# Mutating a nanobody at its interface with a Neolewinella sorting domain

The surface covered by this nanobody was a stretch of β-strands and an adjoining loop on the T9SS type A sorting domain-containing protein of Neolewinella agarilytica. It mixed hydrophobic side chains with polar and charged ones. All structures and binding effects described here were computed rather than measured, and may be mistaken.

Target sequence: MIPNPATNQIAIDGTSIGTTIRIMDLQGRILLQRKAGHQREILKLGKLKPGVYIVSMHSPDGTSQTERLIIQ

Starting nanobody: QVQLQESGGGLVQPGGSLRLSCAASGSIGRILLNGWYRQAPGKQRELVAAIWSDGATIYADSVKGRFTISRDNAKNTVYLQMNSLKPEDTAVYYCTAFLVRDSRFYWGQGTQVTVSS

Predicted complex (target, then binder):
């Protein structure tokens, strides 16, 4: 997931097709959600305020990955 | 099933201290973030403190320097040391855990903290 810290977008590599990508705040509210159609997904962050967020990726096979995202 | 159990709340005089504990049980797996939130009557729930799995911390401005969050990974327990308590700290305190496996937050039932003379 690059860049991190980010300003207006991030790229997520290695996504299985059908992976659900979510950006959440620290209260657990889902602010962005995308389903991956490619092994590289670009997410635009333009409406998110600077701060700290959680990015999760949940694959169709049931595996999950999560990372901290810093938006400047 | 995952459960979070808070303890350590109670009544304390202004200037006093309390230590809250939150023990996680069940099939937990990896935890990305633990947190403490509080809600006073008639107010919105607010973040008090959080600690990431790598040890990085976040504090609300209103508690910086007075409260300390810490975690015992071996016990899956998170703590909130609350010093120099003020009447405005009166609230129900909730612990949280974000589980990687489930990609979601879990919440405890809350523990009451009352700061009054």
């Amino acid at each position: 997931m690059i860049p991190n810290p980010a300003t207006n977008q991030i790229a997520i590599d290695g996504t299985s097709i059908g992976t659900t990508i979510r950006i959440m705040d620290l209260q657990g509210r889902i602010l962005l959600q995308r389903k991956a159609g490619h092994q590289r997904e670009i997410l635009k962050l333009g409406k998110l305020k600077p701060g700290v967020y959680i990015v999760s990726m949940h694959s169709p096979d049931g595996t999950s990955q999560t990372e901290r995202l810093i938006i400047q | 099933q995952v459960q979070l159990q808070e303890s350590g709340g109670g009544l304390v005089q202004p200037g006093g201290s309390l230590r809250l504990s939150c023990a996680a049980s069940g099939s937990i797996g990896r935890i990305l973030l633990n947190g403490w939130y509080r809600q006073a009557p008639g107010k919105q729930r607010e973040l008090v403190a959080a600690i990431w799995s790598d040890g990085a911390t976040i504090y609300a401005d209103s508690v910086k320097g007075r409260f300390t969050i810490s975690r015992d990974n071996a016990k899956n327990t998170v703590y909130l040391q609350m010093n120099s308590l003020k009447p405005e700290d009166t609230a129900v305190y909730y612990c949280t855990a974000f589980l990687v496996r489930d990609s979601r937050f879990y919440w405890g039932q809350g523990t009451q903290v009352t700061v009054s003379s």

Residues are numbered sequentially along each chain, without an antibody numbering scheme. In the starting model, the binder's Leu32, Trp52, Phe98 and Phe105 gathered around the target's Ile54. The binder's Tyr37 hydrogen-bonded to the backbone of target Leu26, and its Asp54 formed a salt bridge with target Arg68. Each round mutated the current lead, initially this starting design, and was compared with it.

## CDR3 at the target's loop and Ser64

Round 1 tested F105W in CDR3, and predicted binding strength was far lower than for the current lead. The binder's Phe105 had lain against the target's loop residues Leu26, Gln27 and Gly28 and against Ile54. The tryptophan variant could not be placed reliably, so its contacts were unknown, although the larger ring may have been hard to accommodate.

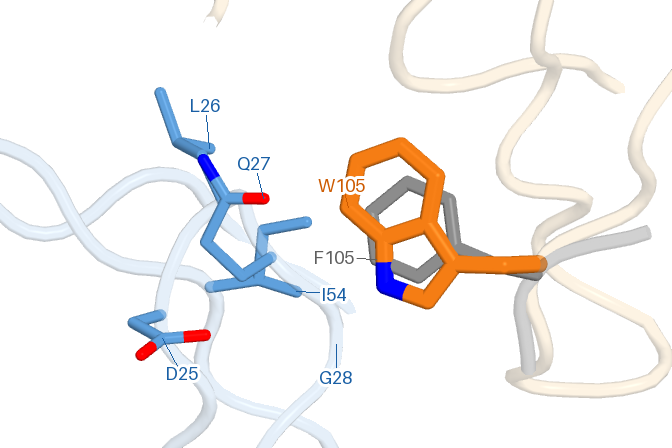
F105W beside target Asp25, Leu26, Gln27, Gly28 and Ile54, with the old side chain in gray, the new one in orange and the target's residues in blue. The close-ups each come from a single predicted structure, whose polar contacts are dashed; the discussion ignores those that don't recur across predictions.

Round 2 tried F105H, and the modelled complex weakened. The binder's histidine still rested against the target loop and added hydrogen bonds to the backbone of Leu26 and Gly28, but it no longer reached target Ile54. Those bonds apparently did not repay the loss of a nonpolar ring bridging loop and strand. Phe105 stayed.

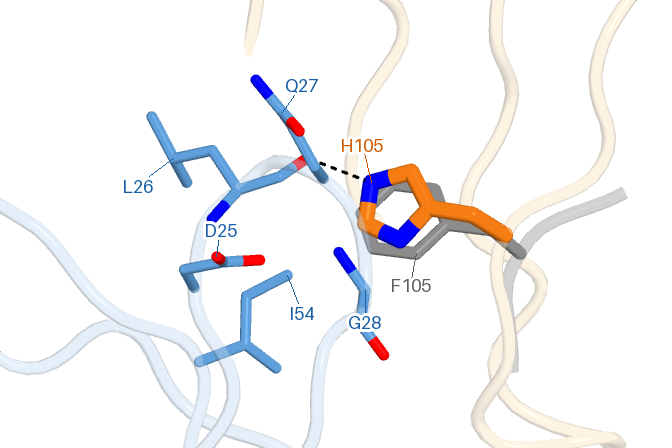
F105H with target Asp25, Leu26, Gln27, Gly28 and Ile54.

Round 3 introduced R101N in CDR3, which was expected to make binding neither stronger nor weaker. The binder's arginine and its replacement both only grazed target Ser64, suggesting that the long, positive side chain contributed little. The mutation was not kept.

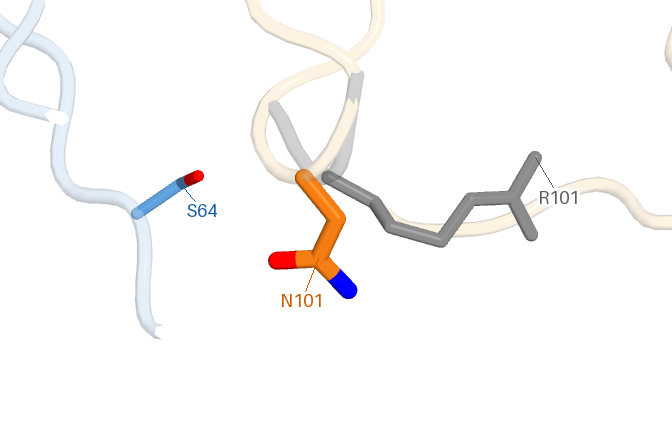
R101N near target Ser64.

## CDR1 and CDR3 over the target's strands

Round 4 made L32F in CDR1, and the predicted complex was tighter than with the current lead. The binder's Leu32 had contacted only target Ile54, whereas phenylalanine also reached Thr66, Glu67 and Arg68. A broad, flat ring can cover neighboring strands, including the carbon-rich parts of polar residues, which probably explained the gain. The binder's Val100 also settled against target Ser64, while its Trp52 left Ile54. L32F was carried forward.

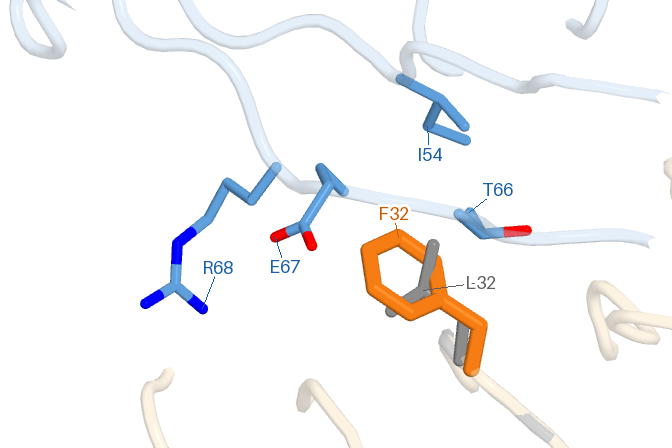
L32F with target Ile54, Thr66, Glu67 and Arg68.

Round 5 placed F98I in CDR3, and the binder was predicted to underperform the current lead. Its Phe98 had spanned target Met24, Ile54 and Thr66, but isoleucine retained only Ile54. The binder's Val100 also lost target Ser64, and a new hydrogen bond from its Ser103 to target Thr66 did not compensate. Hydrophobicity without the ring's reach seemed insufficient.

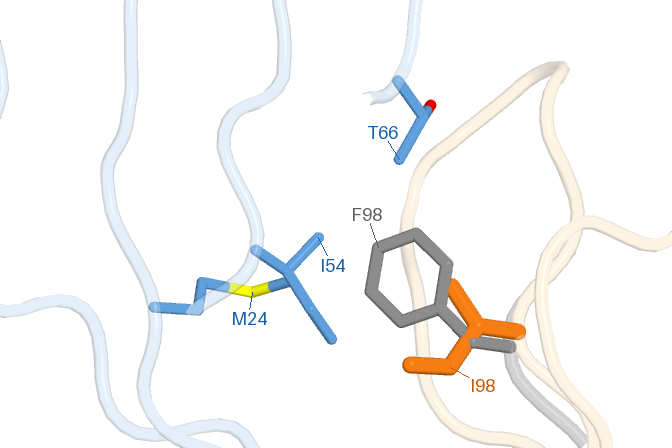
F98I with target Met24, Ile54 and Thr66.

Round 6 repeated R101N, now alongside Phe32, and computed binding strength was level with the current lead. Either binder side chain again made only glancing contact with target Ser64, so there was little to gain or lose. Arg101 remained.

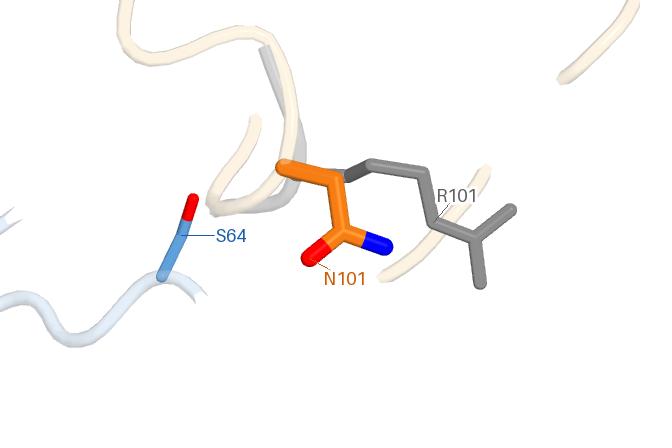
R101N beside target Ser64.

Round 7 brought L33Q to CDR1, and the complex weakened in the prediction. Leucine and glutamine at this binder position both only brushed target Leu26 and Ile54, so the contacts did not explain the result. A polar amide may have been poorly suited to these hydrophobic surroundings.

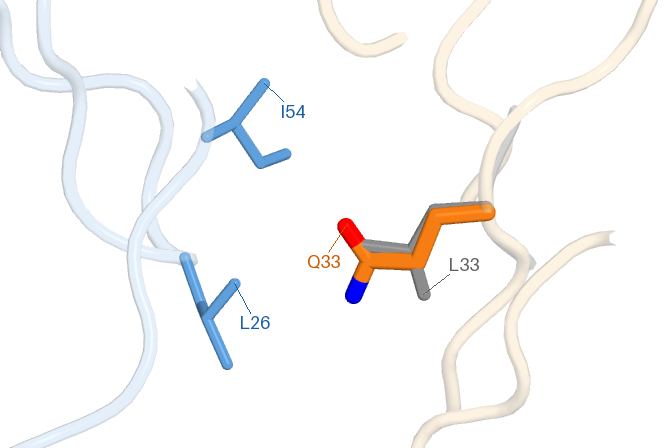
L33Q near target Leu26 and Ile54.

Round 8 reversed a CDR3 charge with R101D, which was predicted to leave binding about as strong as before. Aspartate stayed as marginal to target Ser64 as arginine had been. Elsewhere, the binder's Arg30 gained a hydrogen bond to the backbone of target Ser64, and its Val100 met target Gln65 and Thr66. These extra contacts brought no evident benefit, and the lead was unchanged.

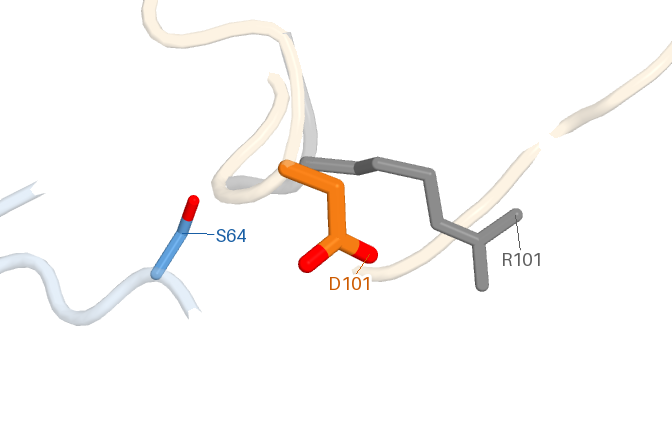
R101D near target Ser64.

Round 9 tested S103G in CDR3, and the complex was predicted to be tighter than with the current lead. The binder's serine had skimmed target Met24, Ser56 and Ser64, while glycine skimmed Met24 and His58. Such faint contacts could not account for the gain. Glycine permits backbone angles that other residues disfavor, so it may have let CDR3 sit more comfortably. S103G joined L32F in the lead.

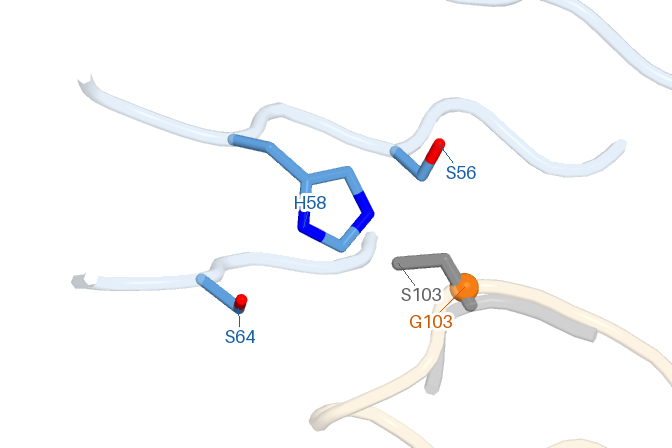
S103G with target Ser56, His58 and Ser64.

Round 10 tried R101H, and the modelled binder underperformed the current lead. In that lead, the backbone of Arg101 now hydrogen-bonded to target Ser64. Histidine preserved the bond, and the binder's Trp52 gained contact with target Leu26, so the contacts left the decline unexplained. Asparagine and aspartate had been tolerated, but before Gly103 was present, so either the ring or the altered loop could have mattered.

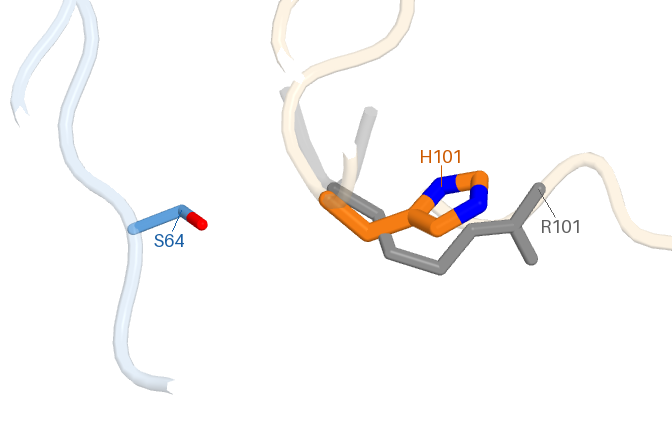
R101H beside target Ser64.

## CDR2 near the target's Leu26 and Arg68

Round 11 made I58L in CDR2, and predicted binding strength was higher than for the current lead. Both binder side chains lay at the fringe of target Leu26, and no new contact accounted for the difference. Leucine branches farther from the backbone than isoleucine, which might have eased local packing. The lead became L32F/I58L/S103G.

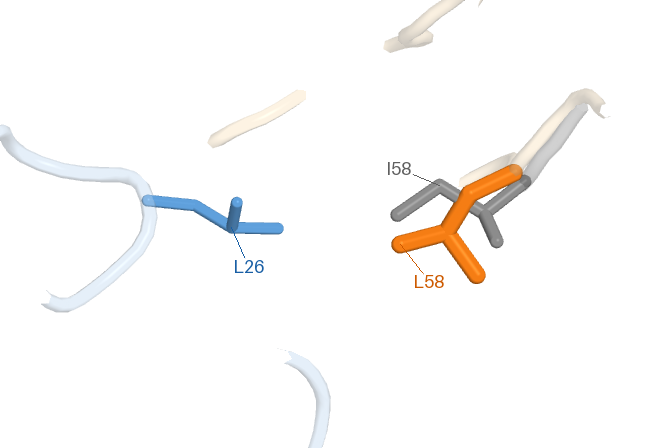
I58L near target Leu26.

Round 12 introduced W52F in CDR2, and the modelled complex held together about as before. The binder's Trp52 had rested against target Val52 and Arg68, and phenylalanine kept only Arg68. Aromatic rings pair well with arginine's flat, charged end, so that may have been the more useful contact. With no advantage to the change, Trp52 was retained.

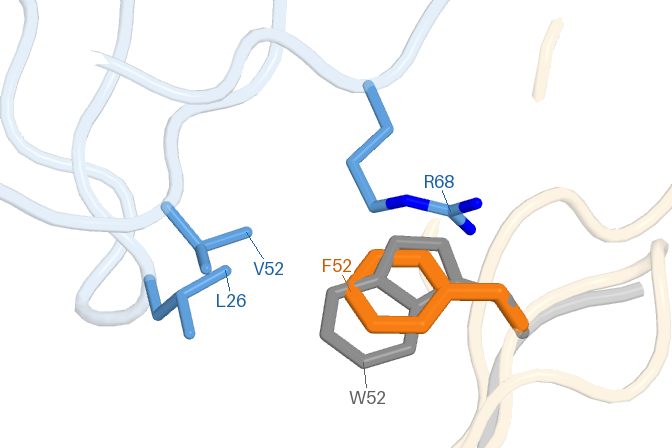
W52F with target Leu26, Val52 and Arg68.

Round 13 enlarged a CDR2 side chain with A56L, which was expected neither to strengthen nor to weaken binding. The binder's alanine had hardly reached target Arg68, whereas leucine lay against it. That arginine was already engaged by the binder's Phe32, Trp52 and Asp54, so further coverage may have added little. Ala56 stayed.

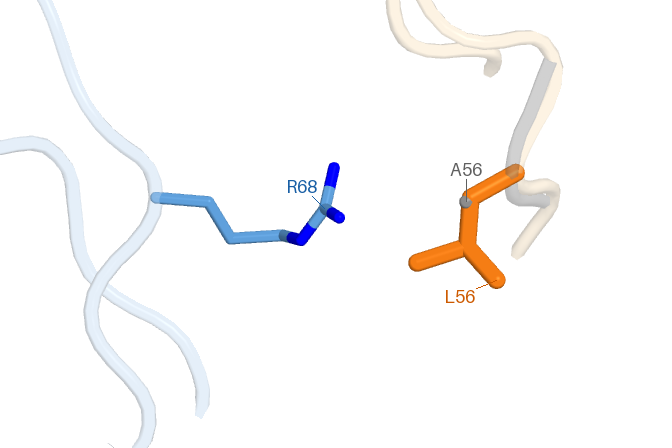
A56L beside target Arg68.

## CDR1 and the target's Ile54 and Thr66

Round 14 tested F32V, and the predicted complex was looser than with the current lead. The binder's valine held on to target Thr66 but gave up Ile54, Glu67 and Arg68. Although the binder's Leu33 and Trp52 picked up contact with target Ile54, they apparently could not replace the ring. As with the original leucine, a smaller aliphatic side chain covered less of the strands.

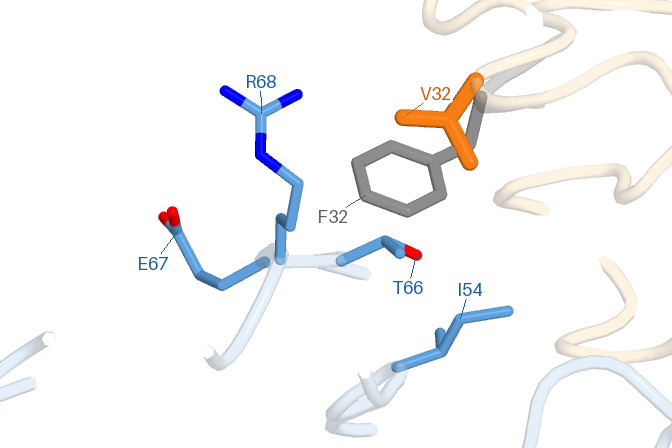
F32V with target Ile54, Thr66, Glu67 and Arg68.

Round 15 made I28V in CDR1, and the binder matched the current lead in the prediction. Neither side chain had a persistent contact with the target, so trimming a carbon plausibly left the interface undisturbed. The mutation was not adopted.

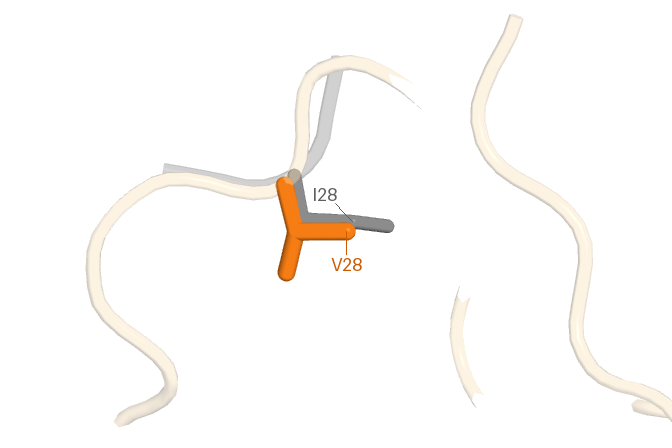
I28V, with no target residue close enough to be drawn.

Round 16 tried F32N, and computed binding strength was lower than for the current lead. Like valine, the binder's asparagine retained only target Thr66. New contacts from binder Leu33 to target Ile54 and from binder Val100 to target Thr66 did not make up the difference. Since polar and nonpolar replacements both fell short, the ring's size and shape were the likely advantage.

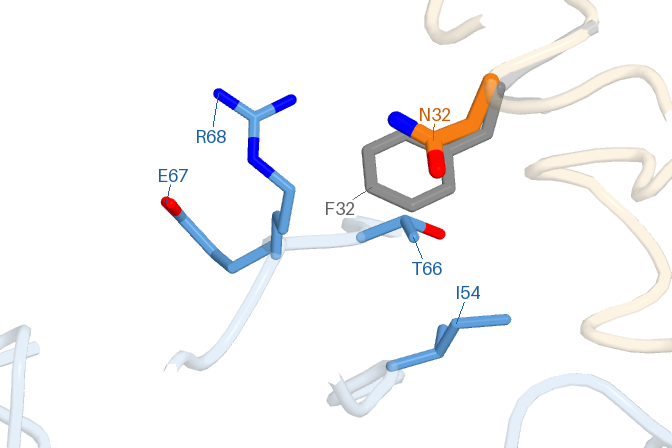
F32N with target Ile54, Thr66, Glu67 and Arg68.

## CDR3 along the Ser64 strand and the target loop

Round 17 introduced V100L in CDR3, and the modelled complex weakened sharply. The binder's Val100 had nestled against target Ser64, but leucine contacted Thr66 instead, and the binder's Trp107 newly met target Gln27. These shifts suggested that the longer side chain disturbed how CDR3 sat on the target.

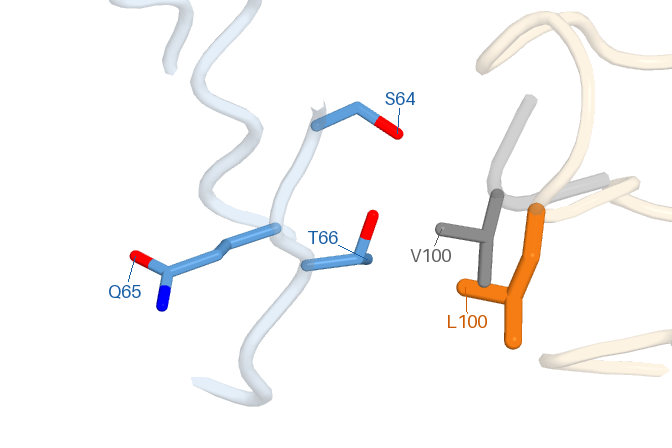
V100L with target Ser64, Gln65 and Thr66.

Round 18 tested V100F, which was expected to make binding much weaker. The binder's phenylalanine also lay against target Thr66 rather than Ser64, although its backbone formed a hydrogen bond to Ser64. Both larger hydrophobic residues had thus fared badly, implying that this position needed valine's compact, β-branched shape. Val100 remained.

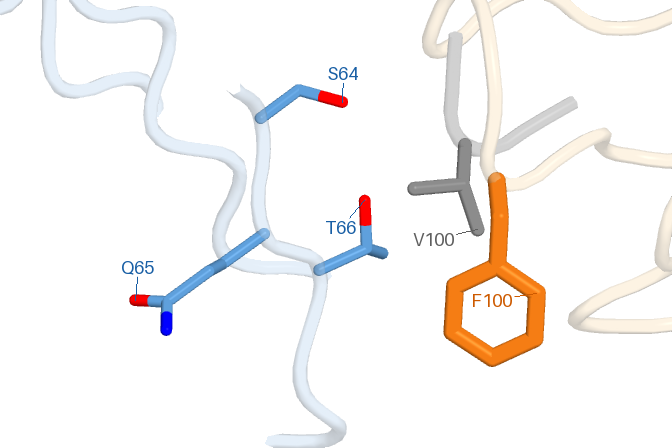
V100F with target Ser64, Gln65 and Thr66.

Round 19 returned to F105W, and the complex was predicted to be far looser than with the current lead. This time the binder's tryptophan could be placed, contacting target Leu26, Gly28 and Ile54. It lost target Gln27, however, as did the binder's framework residue Tyr37. The bulkier ring probably spoiled the fit against the loop, and Phe105 was kept.

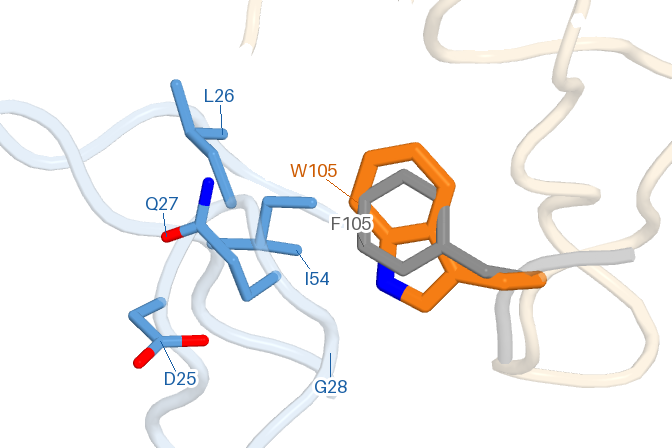
F105W with target Asp25, Leu26, Gln27, Gly28 and Ile54.

## The interface as a whole

The best design overall was L32F/I58L/S103G. It was predicted to bind far better than the starting nanobody, and its interface was modelled with confidence.

Final nanobody: QVQLQESGGGLVQPGGSLRLSCAASGSIGRIFLNGWYRQAPGKQRELVAAIWSDGATLYADSVKGRFTISRDNAKNTVYLQMNSLKPEDTAVYYCTAFLVRDGRFYWGQGTQVTVSS

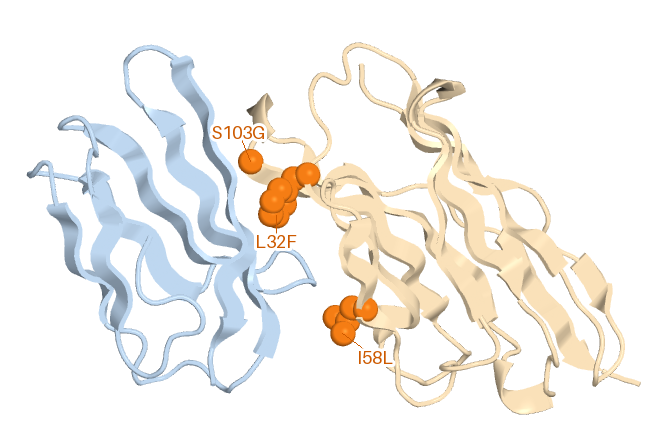
The final complex, with the target in pale blue, the binder in pale orange and the side chains that differ from the start as orange spheres.

The predictions favored three binder phenylalanines around target Ile54. Phe32 extended toward the target's Thr66, Glu67 and Arg68, Phe98 covered its Met24 and Thr66, and Phe105 bridged to its Leu26–Gly28 loop. Beside them, the binder's compact Val100 and the backbone of its Arg101 held target Ser64, and either tryptophan or phenylalanine at binder position 52 suited target Arg68. The hydrogen bond from binder Tyr37 to target Leu26 and the salt bridge from binder Asp54 to target Arg68 persisted, though neither binder residue was mutated to test its worth.

At the binder's margins, the predictions preferred Gly103 and Leu58, for reasons the contacts did not reveal. They argued against smaller side chains at binder positions 32 and 98, larger ones at 100, tryptophan or histidine at 105, glutamine at 33 and histidine at 101. Overall, they favored nonpolar side chains closely matched in size to this surface, and added hydrogen bonds did not offset the loss of that fit.